Mutating an antibody Fv against ribosomal protein uL18

The target is uL18, a protein of the large ribosomal subunit of Deinococcus radiodurans. The site is a stretch of beta strands and adjoining loops, presenting tyrosines, small side chains and polar groups.

Target sequence: ATATTIRRKLRTRRKVRTTTAASGRLRLSVYRSSKHIYAQIIDDSRGQTLAAASSAALKSGNKTDTAAAVGKALAAAAAEKGIKQVVFDRGSYKYHGRVKALADAAREGGLDF

Starting antibody: VH: QVQLQESGPGLVKPSETLSLTCTVSGFSVSDYNWHWVRQAPGKGLEWLGVIQKSGRTYYNTPFTSRLTISVDTSKNQFSLKLSSVTAADTAVYYCAREFEKPFDHWGQGTLVTVSS VL: EIVLTQSPDFQSVTPKEKVTITCRASQSVFFFLHWYQQKPDQSPKLLIKHADELESGIPSRFSGSGSGTDFTLTINSLEAEDAATYYCQQSFDSPSTFGQGTKLEIK

Here is the predicted structure of the unmutated complex.
């Protein structure tokens, strides 16, 4: 088997997702304004927020640095509740800038999406 | 530019079904979450429920057995049905658009009176 | 469900004075707290979103502050047209809830 064949096989194994909770998938929802960026992990089966973070208490450097801090804080809050797998919901925002910085930091903090 | 307008009967008999429609202009009803809120005469605002753009609905606890919220994309409308009404359901009914969580647009409201 | 308690229920105020209205949540709602103004026989109008963000078209004399459980709406120089009932609303969890309202009258 070639190295390319081995990498393709490993990619296929990574596509196997862990089982979602019987009540549905948890959703990482992001929104931003000129002042703030916010994120929630929502259990849509109940309309309940399980973890959240926002930029007002977490300002760190420029707006992109602050977005990363929010992502890190969200991941830490999620870890305390045993949450690992989510579906990322960027809404109408492009996956770019502050939204991307938040998402990257959340992944680095242990969220899988 | 964005406008929401409630319509439906202003008088409903006890035990019947209250049925209201909110007509949306300026935006597609498919793109947002839509709420119903009511206000009994002289009282505060009471949240009834939401239909999300995903089609998912959430209803306030006292209304879970009586309330249905639905969307008609071909008419750009969403609707409320509240069954088995009593005098306690007399109120002004508002439809509202959710944008980034708060309700940024509201209809003008329609008074529904439940009386024999 | 999350209960929002506003204070005061009623306030009679003189034009050009500063007015403060508070909203206390029974549990943390982070910044998912919004303020509405409702004049007699009118629909509610969004004033402040996410605790401290002024809605477009709202006069700068209105401001909001707070996070978690304690929130404040401030009108820095009251105008006669500000006579209305003010409501806070949380959008953190279903069901969404409103405070009981604060009625402002002008002396």
């Amino acid at each position: 088997a070639t190295a390319t064949t081995i990498r393709r096989k490993l990619r296929t194994r990574r596509k196997v997702r862990t089982t979602t909770a019987a009540s549905g998938r948890l959703r990482l929802s992001v929104y931003r304004s000129s002042k703030h960026i916010y994120a929630q992990i929502i259990d849509d089966s109940r309309g309940q927020t399980l973890a959240a973070a926002s930029s007002a208490a977490l300002k760190s450097g420029n707006k992109t640095d602050t977005a990363a801090a929010v992502g890190k804080a969200l991941a830490a809050a999620a870890a305390e509740k045993g949450i690992k797998q989510v579906v990322f919901d960027r809404g109408s925002y492009k996956y770019h800038g502050r939204v991307k910085a938040l998402a990257d930091a959340a992944r680095e903090g242990g969220l899988d999406f | 530019q964005v406008q929401l307008q409630e319509s439906g009967p202003g008088l409903v008999k006890p035990s019947e079904t209250l049925s209201l429609t909110c007509t949306v202009s300026g935006f597609s009803v498919s793109d947002y979450n839509w709420h119903w809120v009511r206000q009994a005469p002289g009282k505060g605002l009471e949240w009834l429920g939401v239909i999300q753009k995903s089609g998912r609905t959430y209803y306030n606890t006292p209304f879970t057995s009586r309330l249905t919220i639905s969307v008609d994309t071909s008419k750009n409308q969403f609707s409320l049905k509240l069954s088995s009404v009593t005098a306690a359901d007399t109120a002004v009914y508002y439809c509202a658009r959710e944008f980034e969580k708060p309700f940024d647009h509201w209809g003008q409201g329609t008074l529904v009176t439940v009386s024999s | 469900e999350i209960v929002l308690t506003q204070s005061p229920d009623f306030q009679s105020v003189t034009p050009k004075e500063k007015v403060t209205i508070t909203c206390r949540a029974s549990q943390s709602v982070f910044f998912f707290l919004h303020w509405y103004q409702q004049k007699p026989d009118q629909s509610p109008k969004l004033l402040i979103k996410h605790a401290d963000e002024l809605e477009s078209g709202i006069p700068s004399r209105f401001s909001g502050s707070g996070s978690g459980t304690d929130f404040t709406l401030t009108i820095n120089s009251l105008e006669a047209e500000d006579a209305a009932t003010y409501y806070c609303q949380q959008s953190f969890d279903s069901p969404s809830t409103f405070g009981q309202g604060t009625k402002l009258e002008i002396k």

Residues are numbered sequentially along each chain, and antibody residues are marked VH or VL. All structures and binding changes here are computational predictions rather than observations. Each step mutates the incumbent, the best design so far, and is compared with it.

What happens with VH P102->A and VL F32->L? The design scores about level with the incumbent, which stays. VH 102 has no stable target contact either way. The VL leucine keeps target Y38 but loses Q40, while new VH contacts with target L10 and R13 may compensate.

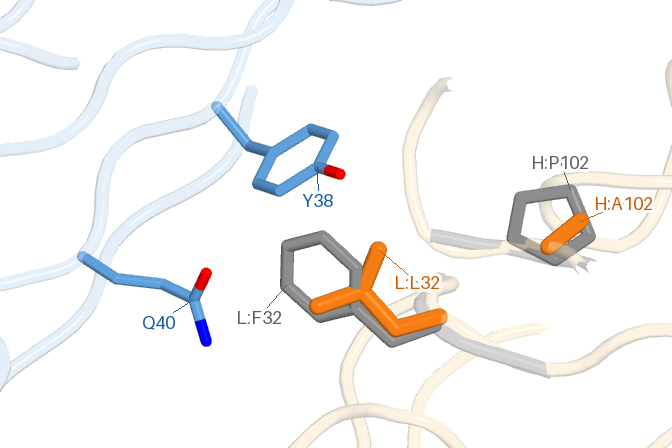
VL F32->L and VH P102->A are shown with target Y38 and Q40, with old side chains gray, new ones orange and target residues blue. The close-ups each come from a single predicted structure, whose polar contacts are dashed; the discussion ignores those that don't recur across predictions.

How do VH E100->F and VL H50->W fare? The modelled interface deteriorates. The phenylalanine rests against target Y31 and Y93, which glutamate only grazed. The tryptophan still meets target Y31 and Y38 but lacks histidine's hydrogen bond to Y31, and VH K101 loses its bond to target Q40. Added aromatic surface may not repay these polar losses.

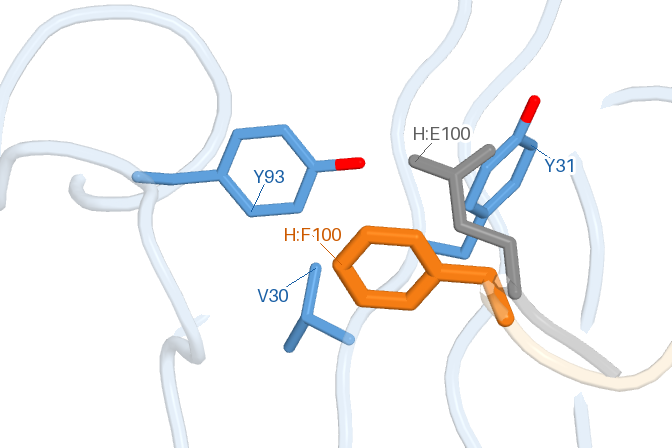
VH E100->F is shown with target V30, Y31 and Y93.

What follows from VL F31->M and VL E53->M? The pair scores below the incumbent. VL M31 keeps the contacts with target Y38, S54 and A56, though a flexible chain may fit less snugly than a ring. VL M53 lies against target S33, K35 and H36 without glutamate's hydrogen bond to S33.

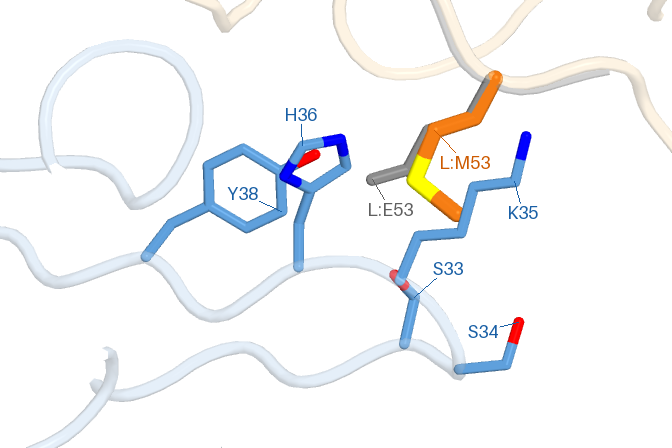
VL E53->M is shown with target S33, K35 and H36.

What about VL F31->L with VL D93->H? The modelled interface is essentially unchanged, and neither mutation is kept. Leucine retains the ring's neighbours and adds target H36, which VL E53 lets go. Histidine preserves the hydrogen bond to the target T49 backbone and adds one to Q48. Extra contacts need not mean a better design.

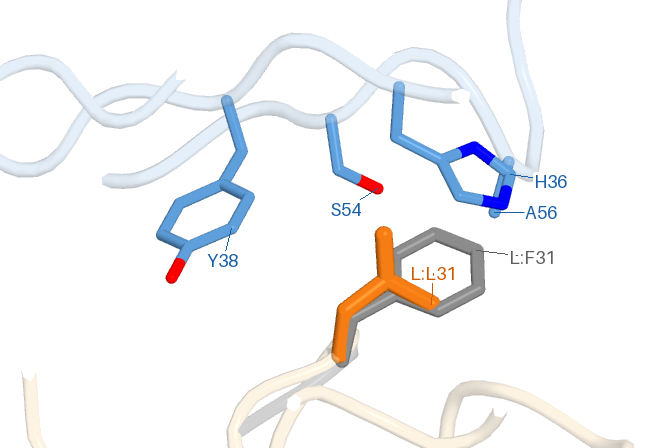
VL F31->L is shown with target H36, Y38, S54 and A56.

Where do VL F31->W and VL E53->Q leave the design? It scores far below the incumbent. No reliable pose emerges, so contacts cannot explain the result. Tryptophan may be too large for the space phenylalanine fills beside target Y38, S54 and A56, but the lost charge at VL 53 could also matter.

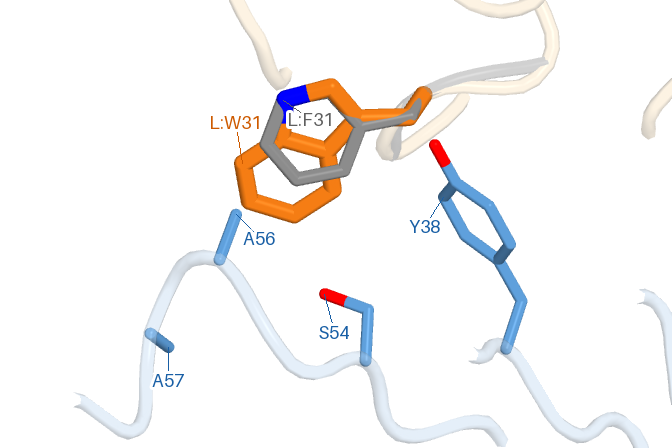
VL F31->W is shown with target Y38, S54 and A56.

What is the effect of VL E53->H and VL D93->T? The modelled interface deteriorates. Histidine keeps the hydrogen bond to target S33 and leans on K35 instead of H36. Threonine bonds to the target backbone at G47 and T49 but gives up aspartate's packing against Q48. That loss, or removing an acid near target K35, may be the cost.

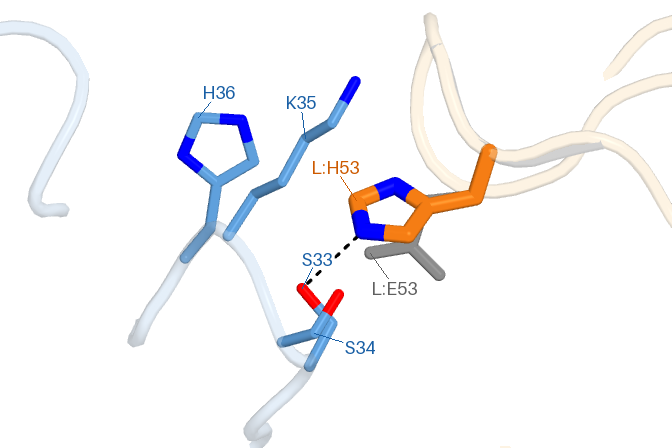
VL E53->H is shown with target S33, K35 and H36.

How does the design respond to VL F92->L and VL D93->S? It scores about the same, so the incumbent stands. The pose moves, and both positions lose their hydrogen bonds to target T49. New contacts may offset this: VL F30 reaches target Y38 and S54, and the VH E100 backbone bonds to target Y31.

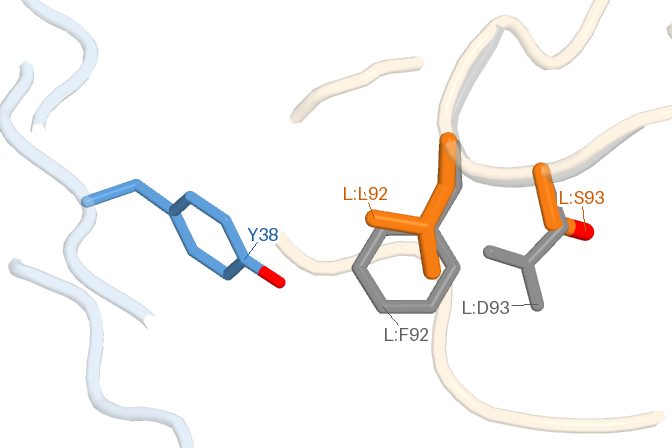
VL F92->L and VL D93->S are shown with target Y38.

What comes of VH D31->Q and VL H50->Y? The modelled interface improves, and both mutations carry forward. VH 31 makes no lasting contact before or after. The VL tyrosine sits against target Y38, whereas histidine also touched and hydrogen-bonded to Y31. These contacts do not explain the gain, and neither mutation can be credited alone.

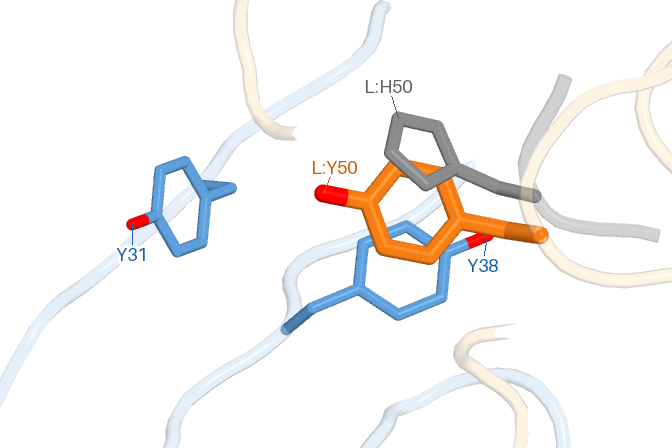
VL H50->Y is shown with target Y31 and Y38.

How do VL E53->Y and VL F92->S compare? The design scores above the incumbent and replaces it. Tyrosine stays against target K35 but drops glutamate's hydrogen bonds to S33 and Y38. Serine trades ring packing on target T49 for a bond between the two backbones. The pose shifts, bringing VL F30 onto target T49 and A51, and VL F31 onto target A52. A closer fit along this strand plausibly outweighs the losses.

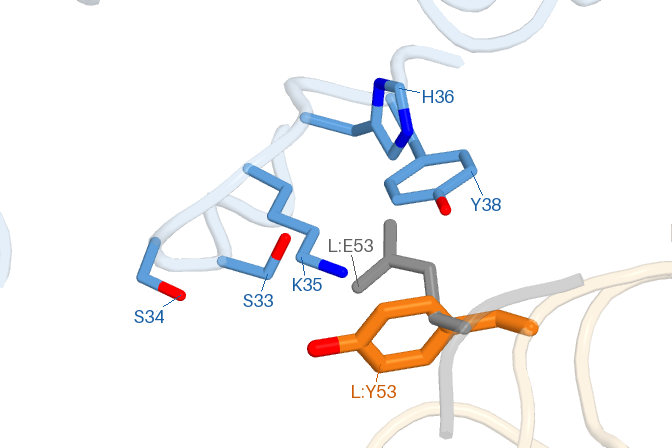
VL E53->Y is shown with target S33, K35 and Y38.

What do VL D52->L and VL D93->V bring? The modelled interface deteriorates sharply, with no dependable pose. In the incumbent, VL D52 only brushes target A56, while VL D93 lies against target Q48 and hydrogen-bonds to the T49 backbone. Valine's side chain cannot form that bond, but either swap of an acid for a hydrophobic residue could be responsible.

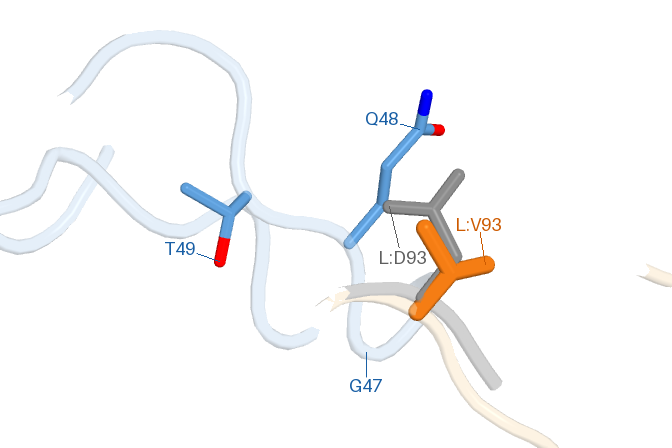
VL D93->V is shown with target G47, Q48 and T49.

What happens with VH E100->M and VL Y53->S? The design scores level with the incumbent and is not adopted. Methionine touches target Y31 as glutamate did, and the small serine loses target K35. A salt bridge from VH R56 to target D44 and a hydrogen bond from VH K101 to target Q40 return, perhaps balancing this.

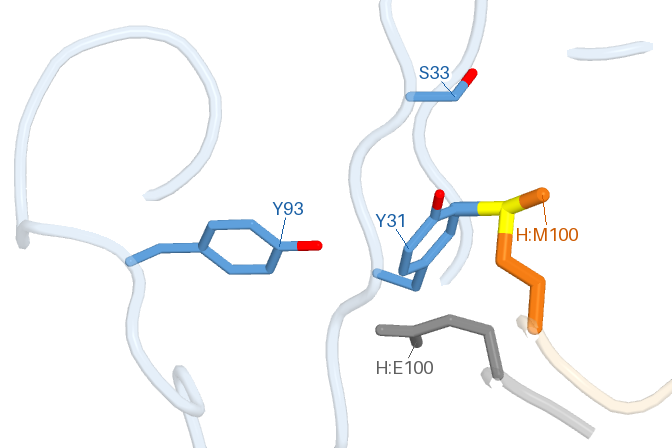
VH E100->M is shown with target Y31, S33 and Y93.

How do VL F32->L and VL Y50->H turn out? The modelled interface holds steady, and the incumbent remains. Leucine contacts target T49 in place of Q40 and A52. Histidine loses tyrosine's contact with target Y31 but adds a hydrogen bond to Y38. This near tie cautions against attributing the earlier gain to VL Y50 alone.

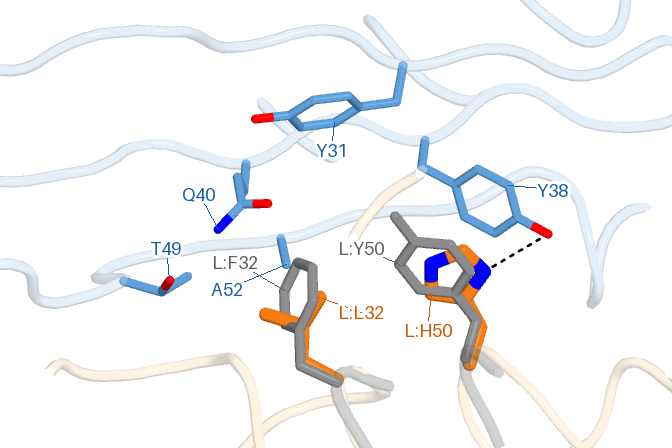
VL F32->L and VL Y50->H are shown with target Y31, Y38, Q40, T49 and A52.

What results from VL F30->I and VL F31->V? The design scores far below the incumbent, and its pose is too uncertain to interpret. Together the two rings cover target Y38, T49 and A51 through S54. Shorter, beta-branched side chains probably cannot span this surface, where small target residues leave the antibody to supply the bulk.

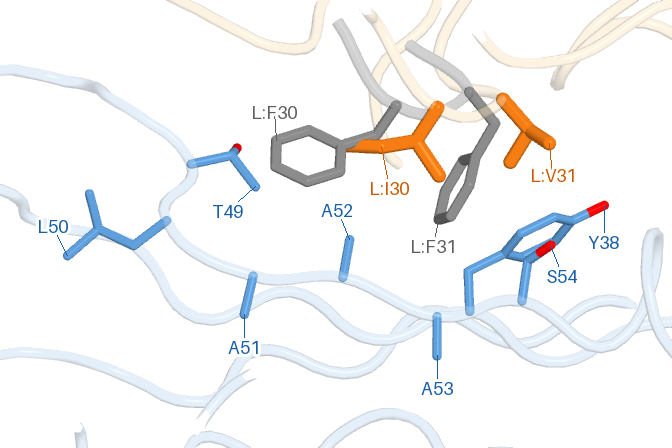
VL F30->I and VL F31->V are shown with target Y38 and T49 through S54.

What about VH E100->I with VL D93->Y? The modelled interface deteriorates. Isoleucine keeps the contact with target Y31. Tyrosine still meets target Q48 but lacks aspartate's bond to the T49 backbone, and VH R56 moves its packing from target D44 to S45. The larger ring may unsettle this end of the site, though its effect is not isolated.

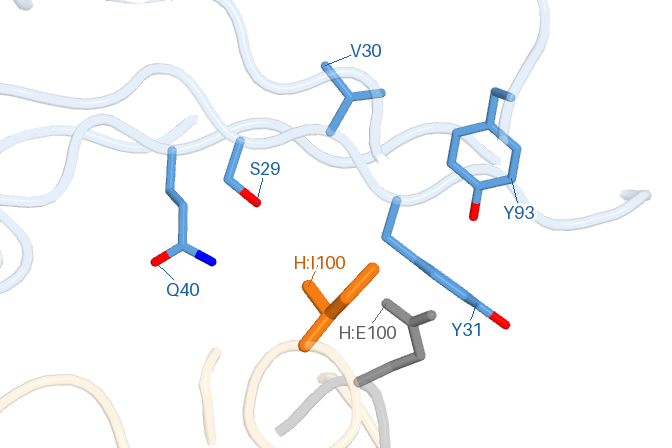
VH E100->I is shown with target Y31, Q40 and Y93.

Where do VL Y53->E and VL S92->K lead? The design scores above the incumbent and takes its place. The restored glutamate regains hydrogen bonds to target S33 and Y38, with its negative charge near K35. Lysine keeps the backbone pairing with target T49 and also bonds to that backbone through its side chain, while VL D93 loses its own bond there. Both mutations may contribute.

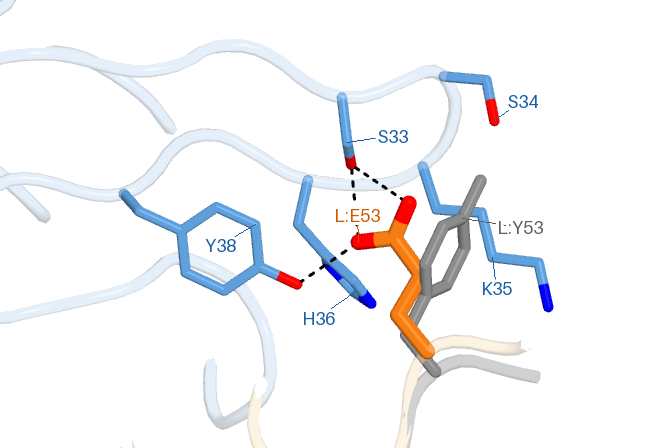
VL Y53->E is shown with target S33, K35 and Y38.

What is the effect of VL Y50->V and VL S94->T? The design probably scores below the incumbent, which is retained. Valine still touches target Y31 and Y38, presumably over less area. Threonine keeps the backbone pairing with target G47 and adds bonds to the R46 and G47 backbone, but loses serine's packing on G47. VL E53 also parts from target K35.

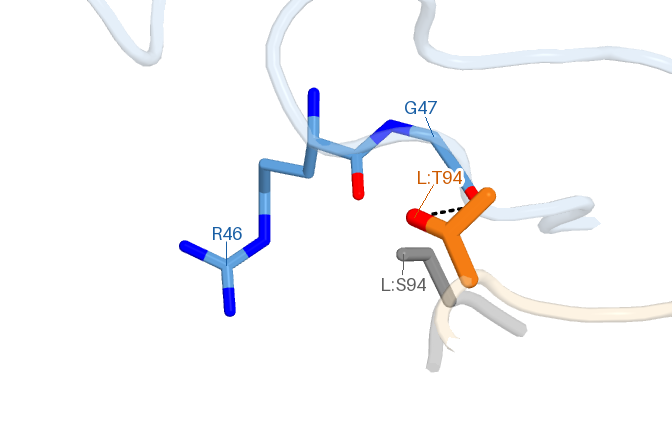
VL S94->T is shown with target R46 and G47.

The best design overall carries VH D31->Q, VL H50->Y and VL F92->K, with VL E53 restored. It scores far above the start, and its interface is predicted with confidence.

Final antibody: VH: QVQLQESGPGLVKPSETLSLTCTVSGFSVSQYNWHWVRQAPGKGLEWLGVIQKSGRTYYNTPFTSRLTISVDTSKNQFSLKLSSVTAADTAVYYCAREFEKPFDHWGQGTLVTVSS VL: EIVLTQSPDFQSVTPKEKVTITCRASQSVFFFLHWYQQKPDQSPKLLIKYADELESGIPSRFSGSGSGTDFTLTINSLEAEDAATYYCQQSKDSPSTFGQGTKLEIK

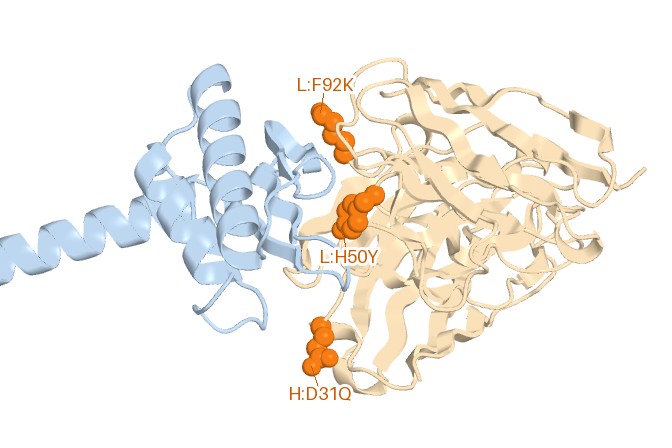
The whole final complex is shown with the target pale blue, the antibody pale orange and side chains that differ from the start as orange spheres.

The predictions favor an interface carried mainly by VL. Phenylalanines at VL 30, 31 and 32 cover target Y38, Q40 and the strand from T49 to S54, although leucine is tolerated at VL 31 or 32 in the pairs tested. Tyrosine or histidine suits VL 50, facing target Y31 and Y38. Glutamate at VL 53 offers hydrogen bonds to target S33 and Y38, but is not indispensable.

VL 92 and 94 pair with the target backbone at T49 and G47, with VL D93 against target Q48. Lysine appears preferable to phenylalanine at VL 92, since that is the only net change across the last two improvements. VH R56 and Y58 hold the target loop around D44, and VH E100 meets target Y31.

The predictions disfavor designs that shrink VL 30 and 31 together to beta-branched residues, combine tryptophan at VL 31 with glutamine at VL 53, or make both VL 52 and 93 hydrophobic. Because the mutations come in pairs, these warnings apply most firmly to the combinations.